# Fitting a nanobody to a Pseudomonas DUF4354 protein

The target is a DUF4354 domain-containing protein from Pseudomonas, and the sequence used here may represent just one domain.

Target sequence: MNFSSIIASITLSCITFTAHAKSLDHVIVVSTQKSAGTMSVGEKSAYTQSFEISLGNLKGRELDLAGYCLKAYGAEGKEYKLNTVDEVLTVGKLKVGAPVQGMAVFSSVDPGVHKPLMIKLSGVCK

The binder is a 117-residue nanobody, numbered sequentially like the target rather than by an antibody scheme.

Starting nanobody: EVQLVESGGGLVQTGGSLRLSCTASGSISSFLLIGWYRQVPGTQYELVAGIFAGIVIVYEDSVKGRFTISRDNAKNTLYLQMNSLKPEDTGMYYCAGARPGETDPSWGQGTQVTVSS

Predicted starting complex, target first:
């Protein structure tokens, strides 16, 4: 029953945010802290932290990972930079009951990158 | 390659309890995700309860507080204790799991749970 075309047109931009958020309610991200390090960029130094990332789709339709990206956050919403990420976490279908696991490396001048408050999958990449 | 065999389903009255068992032919601790799924006719499979990444336990909202997932690694067995059962819990319950790198889960054949009013 698709008589709600008026509602769909009214909430088009809201549906895209809401649909992304709702479709991610059934996707779980688990991270395990692995190696810490440092890197130099010109005259500056940054901390690096690798994580083993597991992604699981708990119900519903499979998720196309190519539309999403991992993000890590610290205090006050500070976002840490994603340096590298295994391909298994970035492409392909995340099927219900068939999780994927790979490595991701984040960096920041802020040592909070070693213990982020949150690592999540986001549909807003850039 | 890992086989999963469910048991413990049956007919119970509203408010009753059942304990489901899922025995694996291999190490149950090697699964990245293992859990119980149910299918209501005409719908997709939904995770009822699962153990993810060895330590994270997840429950579907409608069963929180009533169902408890557990495992016995020595017996390669996953359990679902189902208390305070309701008619809407009626369905075929499947054990399913996947190891890292597996593109599809291994599914059991299912065990029927029927809750009468």
């Amino acid at each position: 029953m698709n008589f709600s075309s008026i509602i769909a047109s009214i909430t088009l931009s809201c549906i895209t945010f809401t649909a992304h958020a709702k479709s991610l309610d059934h996707v779980i991200v688990v991270s395990t802290q692995k190696s810490a390090g440092t890197m130099s960029v010109g005259e500056k130094s940054a901390y690096t932290q690798s994580f083993e990332i597991s992604l699981g789709n708990l119900k519903g339709r499979e998720l196309d990972l190519a539309g999403y990206c991992l993000k890590a956050y610290g205090a006050e919403g500070k976002e840490y930079k994603l340096n590298t990420v295994d391909e298994v976490l970035t492409v392909g279908k995340l099927k219900v009951g068939a999780p994927v696991q790979g490595m991701a490396v984040f960096s920041s001048v802020d040592p909070g990158v070693h213990k982020p408050l949150m690592i999540k999958l986001s549909g807003v990449c850039k | 390659e890992v086989q999963l065999v469910e048991s413990g389903g049956g007919l119970v009255q509203t408010g009753g309890s059942l304990r489901l068992s899922c025995t694996a032919s291999g190490s149950i601790s090697s699964f990245l995700l293992i859990g119980w799924y149910r299918q209501v006719p005409g719908t997709q499979y939904e995770l009822v309860a699962g153990i993810f990444a060895g330590i994270v336990i997840v429950y579907e909202d409608s069963v929180k507080g009533r169902f408890t997932i557990s495992r016995d690694n020595a017996k390669n067995t996953l359990y679902l204790q189902m208390n305070s059962l309701k008619p809407e819990d009626t369905g075929m319950y499947y054990c399913a799991g996947a190891r890292p790198g597996e593109t599809d889960p291994s599914w059991g054949q299912g065990t029927q749970v029927t809750v009468s009013s």

The target's site combines strand residues I28, V30, S54–G56 and Q101 with two loop stretches, L58–R61 and K95–P99. All structures and outcomes here are computed, and none has been tested experimentally.

Each mutant carries replacements in the nanobody and is compared with the current lead, the best design up to that point.

## CDR1, CDR3 and the target's K95–Q101 stretch

What does P100→Q/E102→K do in CDR3? The binder's P100 only grazes target Q101, while its E102 brushes target A98 and P99.

Prediction: The mutant scores below the starting design. Its Q100 hydrogen-bonds to target Q101, but K102 finds no steady partner, and binder D104 loses its salt bridge to target K95. Reversing a charge near that lysine may cost more than the hydrogen bond returns.

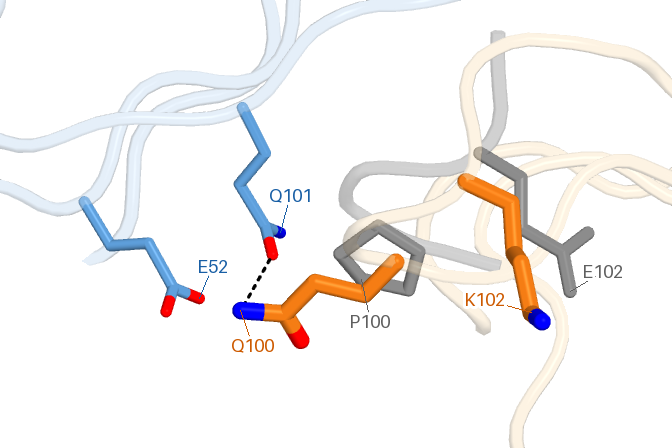
P100→Q/E102→K near target E52 and Q101, with the old binder laid onto the new pose; old side chains are gray, new ones orange and target residues blue. These views use one predicted model apiece and draw its polar contacts as dashes; the text follows the consensus of the predictions, so the two can differ.

How does L32→Q/D104→T fare? In CDR1, L32 rests against target S54, P99 and Q101, while D104 in CDR3 pairs with target K95.

Prediction: A large predicted loss, with no reliable placement of the nanobody. A hydrophobic contact and a negative charge disappear together, so either could be responsible.

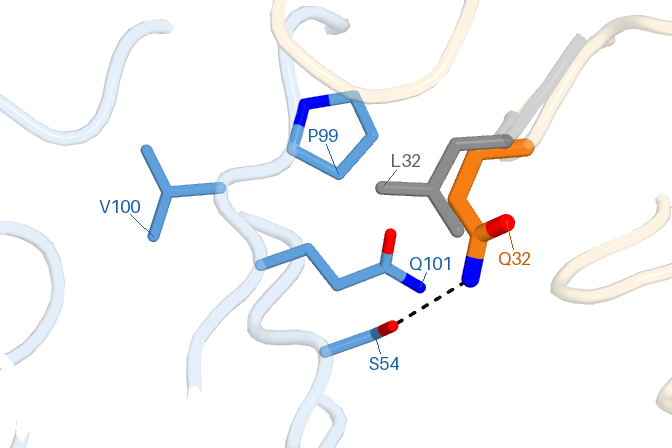
L32→Q with target S54, P99, V100 and Q101.

What about L33→F/D104→N? The CDR1 leucine lies against target G97 and P99, and the aspartate is target K95's partner.

Prediction: This mutant is predicted to bind far worse, and its position on the target is uncertain. Asparagine keeps roughly the shape of aspartate but cannot form a salt bridge, while phenylalanine adds bulk. Both may contribute.

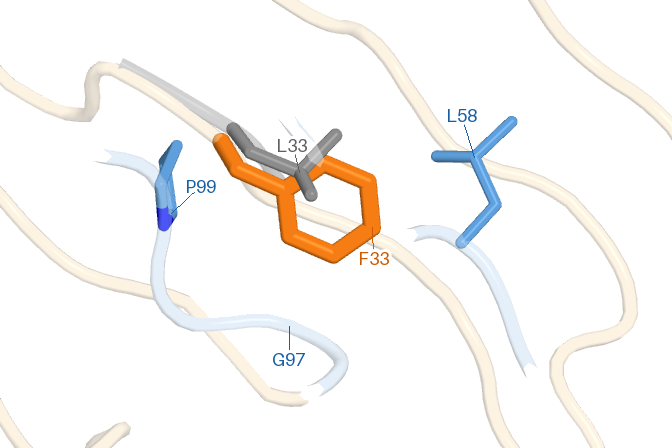
L33→F with target L58, G97 and P99.

What happens with L33→F alone, changing only the leucine over target G97 and P99?

Prediction: The modelled interaction gets weaker. F33 touches the same residues, and binder Y37 gains a hydrogen bond to the backbone of target L58, so the contacts don't explain the decline. Still, the loss is smaller than with D104→N included, which suggests that the aspartate matters.

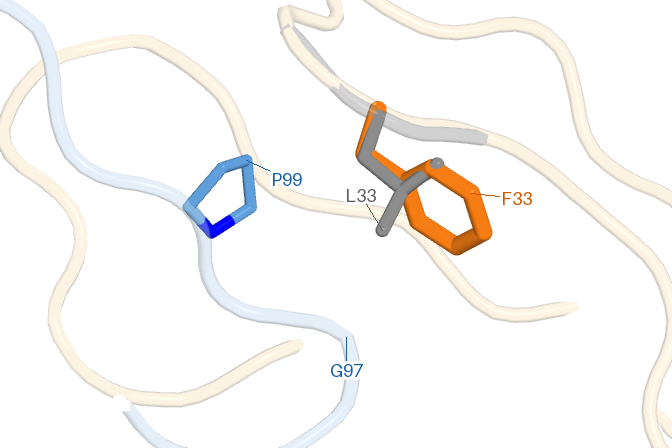
L33→F with target G97 and P99, the old binder laid onto the new pose.

How does D104→E, which lengthens the acid paired with target K95, compare?

Prediction: It scores about level with the current lead, which stays in place. E104 keeps the salt bridge, so the flexible lysine seems able to meet a carboxylate at either length.

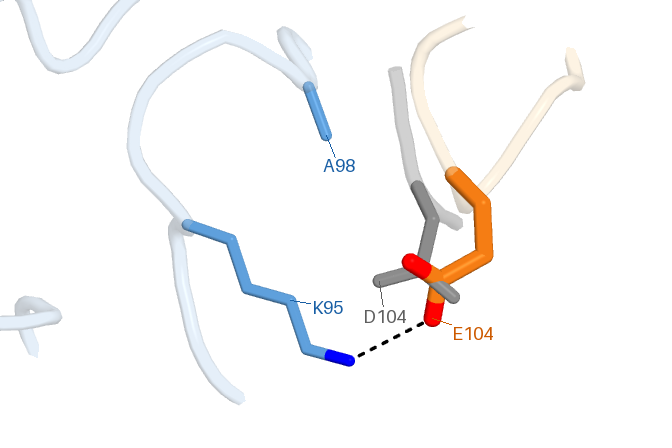
D104→E with target K95 and A98.

What comes of P100→L/E102→D? The proline lightly touches target Q101, and the glutamate skims target A98 and P99.

Prediction: A predicted gain, and this mutant becomes the current lead. Binder L100 now sits against target Q101, while D102 keeps its negative charge and just brushes target A98. The added packing is a plausible cause, though neither replacement is tried alone.

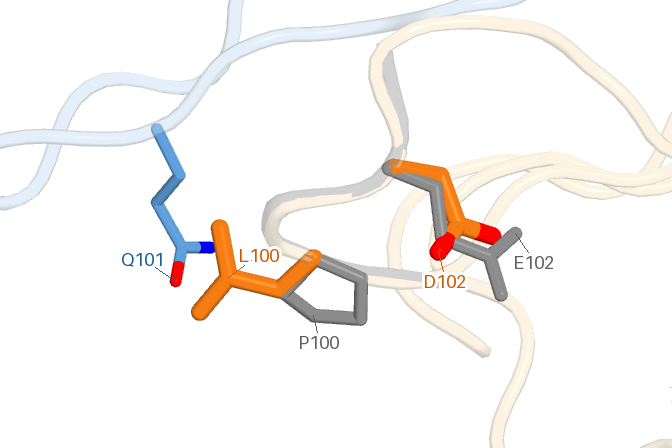
P100→L/E102→D with target Q101.

## CDR2, neighbouring CDR1 and the target's strands

What is the effect of F52→S? This CDR2 ring spans target I28, V30, S54, L55, G56 and P99.

Prediction: The replacement is expected to reduce affinity sharply, and no dependable binding arrangement emerges. Small, polar serine probably leaves bare the largely nonpolar surface that the ring covers.

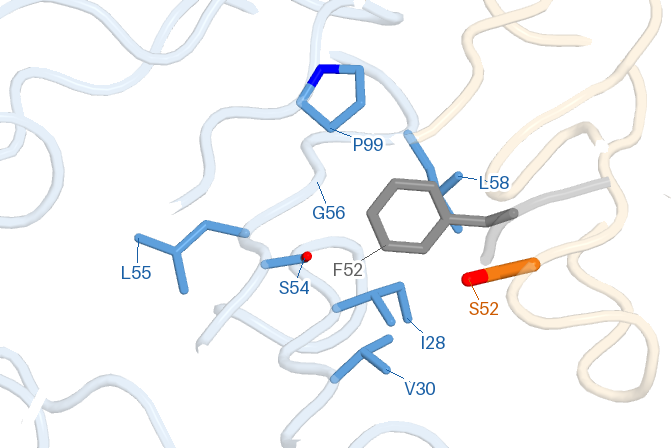
F52→S with target I28, V30, S54, L55, G56, L58 and P99.

How does L33→F behave now that CDR3 has changed? The leucine still lies on target G97 and P99.

Prediction: It scores far below the current lead. F33 keeps those contacts and reaches target L58, binder L32 meets target V100, and binder Y37 again bonds to the backbone of target L58. However, the framework's L47 loses its backbone hydrogen bond to that residue, and its E46 leaves target K59. In both backgrounds, the bulkier ring may alter how the framework sits.

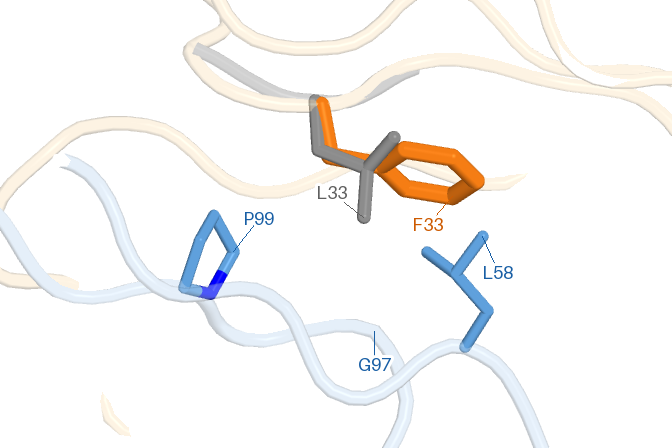
L33→F with target L58, G97 and P99.

What does I55→V/V58→I bring to CDR2? Binder I55 has no lasting target contact, and binder V58 only just reaches target I28 and L58.

Prediction: The modelled interaction gets stronger, and both replacements carry forward. Binder V55 stays off the target, whereas binder I58 settles against target I28 and L58. Its extra carbon may close a gap between hydrophobic side chains, though a contribution from V55 cannot be excluded.

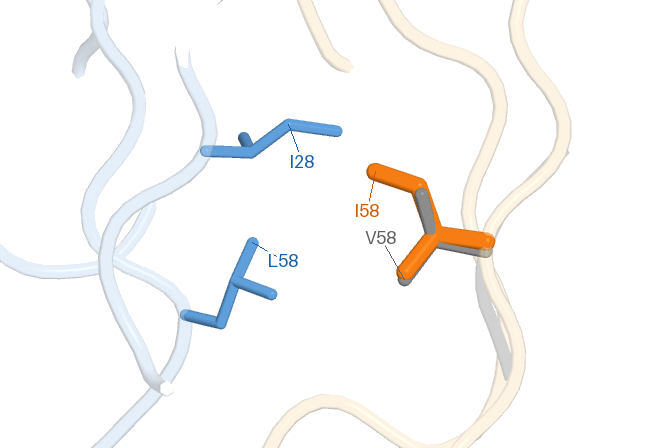
V58→I with target I28 and L58.

Where does L33→V/F52→L land? The binder's L33 covers target G97 and P99, and its F52 covers target I28, V30, S54–G56 and P99.

Prediction: The mutant is predicted to bind much worse and cannot be placed with confidence. Both side chains remain hydrophobic but shrink, perhaps leaving too little packing around target P99, which they share.

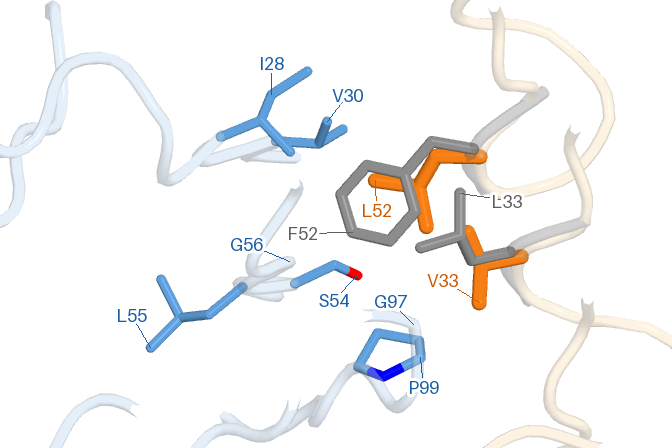
L33→V/F52→L, laid onto the earlier design's pose, with target I28, V30, S54, L55, G56, G97 and P99.

And L33→I/A53→I? The leucine contacts target G97 and P99, while A53 in CDR2 makes only glancing contact with target V30.

Prediction: A steep predicted loss. Binder I33 retains the leucine's partners and I53 presses on target V30, but binder V56 loses its own contact with that valine. I53 may crowd its neighbour, or branching close to the backbone may suit position 33 poorly; this pair cannot separate the two.

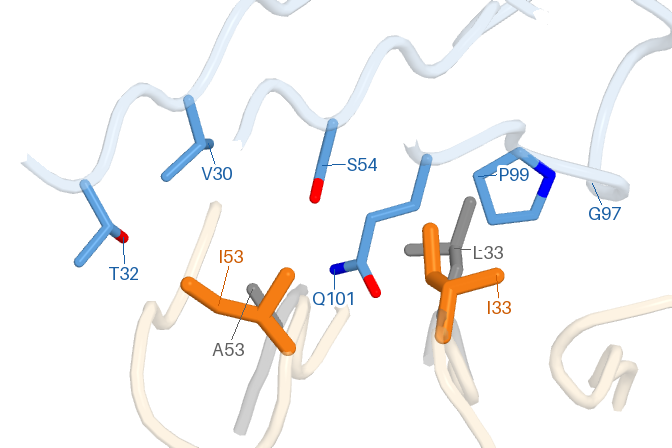
L33→I/A53→I with target V30, T32, S54, G97, P99 and Q101.

What about A53→V by itself, at the alanine that skims target V30?

Prediction: It is expected to enhance affinity, and the mutant takes over as the current lead. Binder V53 makes fuller contact with target V30, and binder V56 keeps its place there. Valine seems large enough to fill the space without displacing its neighbour.

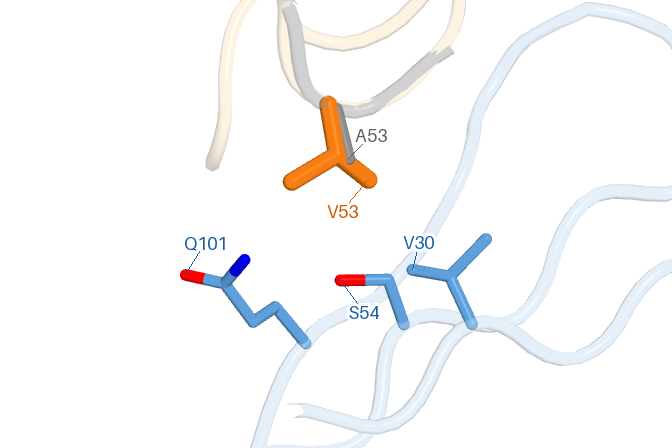
A53→V with target V30, S54 and Q101.

## Around the target's G97 and P99

How does F52→Y/P105→I turn out? The phenylalanine lies across the target's strands and P99, while P105 in CDR3 rests on target G97 and A98.

Prediction: The mutant scores far below the current lead, with no trustworthy model of the complex. Tyrosine may bring a hydroxyl into a snug nonpolar contact, and losing proline may loosen CDR3. Their shares of the loss are unknown.

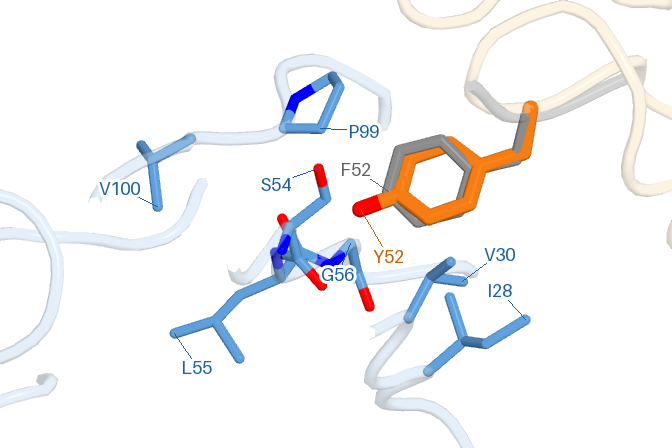
F52→Y with target I28, V30, S54, L55, G56, P99 and V100.

What follows from P105→L alone, replacing the ring against target G97 and A98?

Prediction: The modelled interaction gets much weaker, and the nanobody shifts. Binder L105 now touches target V96 and G97, binder A98 meets target G97 and P99, and binder L100 reaches target V100. Meanwhile, binder L33 leaves target G97 and P99, and binder Y37 leaves target V96. Proline's compact, rigid ring probably holds CDR3 in a shape that allows those original contacts.

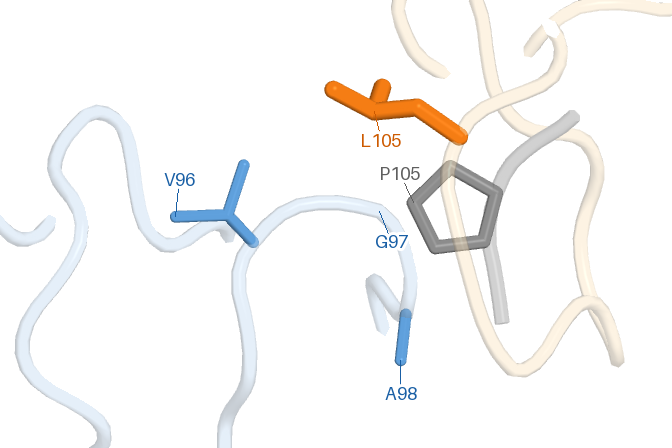
P105→L with target V96, G97 and A98.

How does L33→M/I58→V compare? Binder L33 sits on target G97 and P99, and binder I58 on target I28 and L58.

Prediction: It is predicted to bind worse. M33 keeps the leucine's partners, while binder V58 returns to merely grazing target I28 and L58. That fits the idea that isoleucine fills a gap, although methionine's flexibility could also carry a cost.

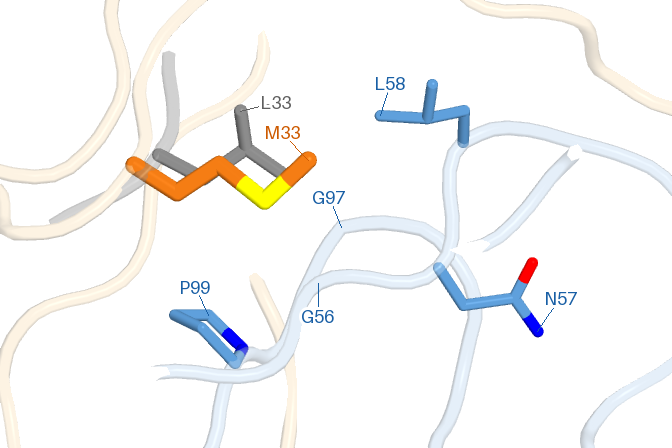
L33→M with target G56, N57, L58, G97 and P99.

What does F52→L do on its own, at the ring covering target I28, V30, S54–G56 and P99?

Prediction: The mutant scores below the current lead. Binder L52 reaches only target V30 and P99, and binder V53 loses target V30, although binder A98 gains a contact with target A98. Leucine does less harm than serine did in an earlier lead, suggesting that hydrophobicity does part of the job and the ring's breadth does the rest.

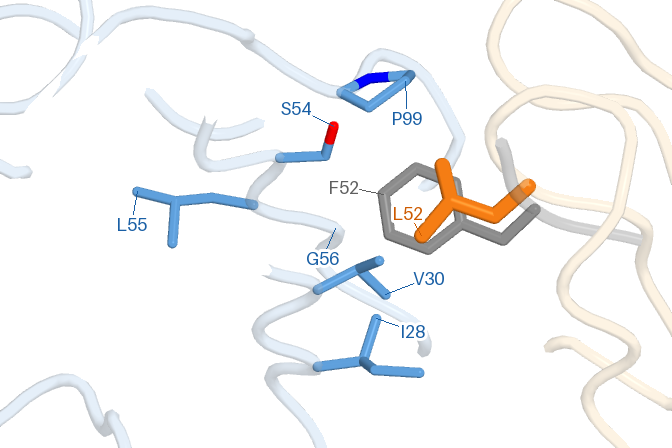
F52→L with target I28, V30, S54, L55, G56 and P99.

What is the result of L32→D/I58→V? In the current lead, binder L32 leans on target P99, and binder I58 on target I28 and L58.

Prediction: A large predicted loss. Both new side chains make only faint contact with those partners. Binder Q44 gains a hydrogen bond to the backbone of target R61, and binder L100 meets target P99 and V100, without making up the difference. A charge beside the nonpolar proline is probably unfavorable, but the shorter valine may share the blame.

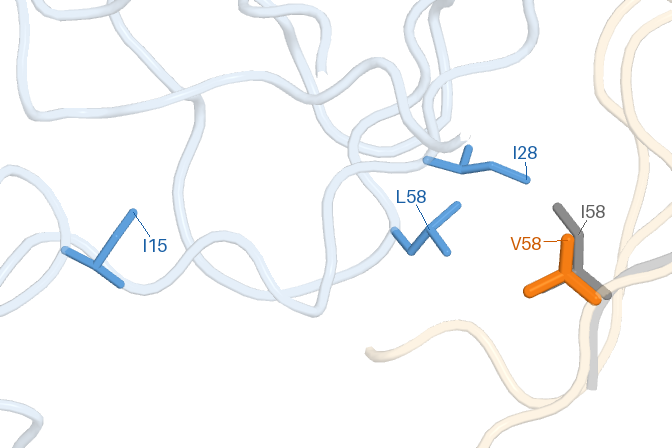
I58→V with target I15, I28 and L58.

## The assembled interface

The best design overall carries A53→V/I55→V/V58→I/P100→L/E102→D. It scores far above the starting nanobody, and its interface is predicted with confidence.

Final nanobody: EVQLVESGGGLVQTGGSLRLSCTASGSISSFLLIGWYRQVPGTQYELVAGIFVGVVIIYEDSVKGRFTISRDNAKNTLYLQMNSLKPEDTGMYYCAGARLGDTDPSWGQGTQVTVSS

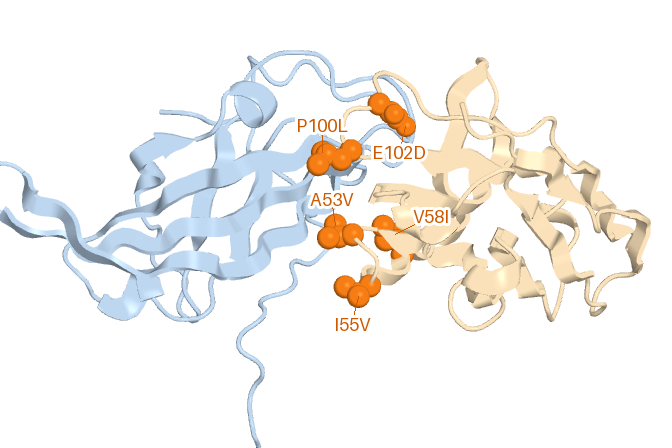
The final complex, with the target in pale blue, the binder in pale orange and side chains that differ from the start as orange spheres.

## What this target wants

The predictions favor a closely fitted hydrophobic surface centred on the binder's F52, whose ring spans the target's strands and P99. Around it, they favor valine at binder position 53 against target V30 and, less certainly, isoleucine at 58 against target I28 and L58, and leucine at 100 against target Q101.

Along the target's K95–P99 loop, they favor keeping the binder's L32, L33 and P105, plus an acid, either D or E, at 104 for target K95. The binder's framework completes the modelled interface, with Y37 against target V96 and backbone hydrogen bonds from Y45 and L47 to target G60 and L58.

The clearest things to avoid in the binder are a smaller side chain at 52, phenylalanine at 33 and leucine at 105. Polar residues at 32, lysine at 102 and a neutral residue at 104 also look unfavorable, though each appears only alongside another replacement. Overall, the predictions favor modest hydrophobic growth where contact is slight, provided the neighbouring contacts survive.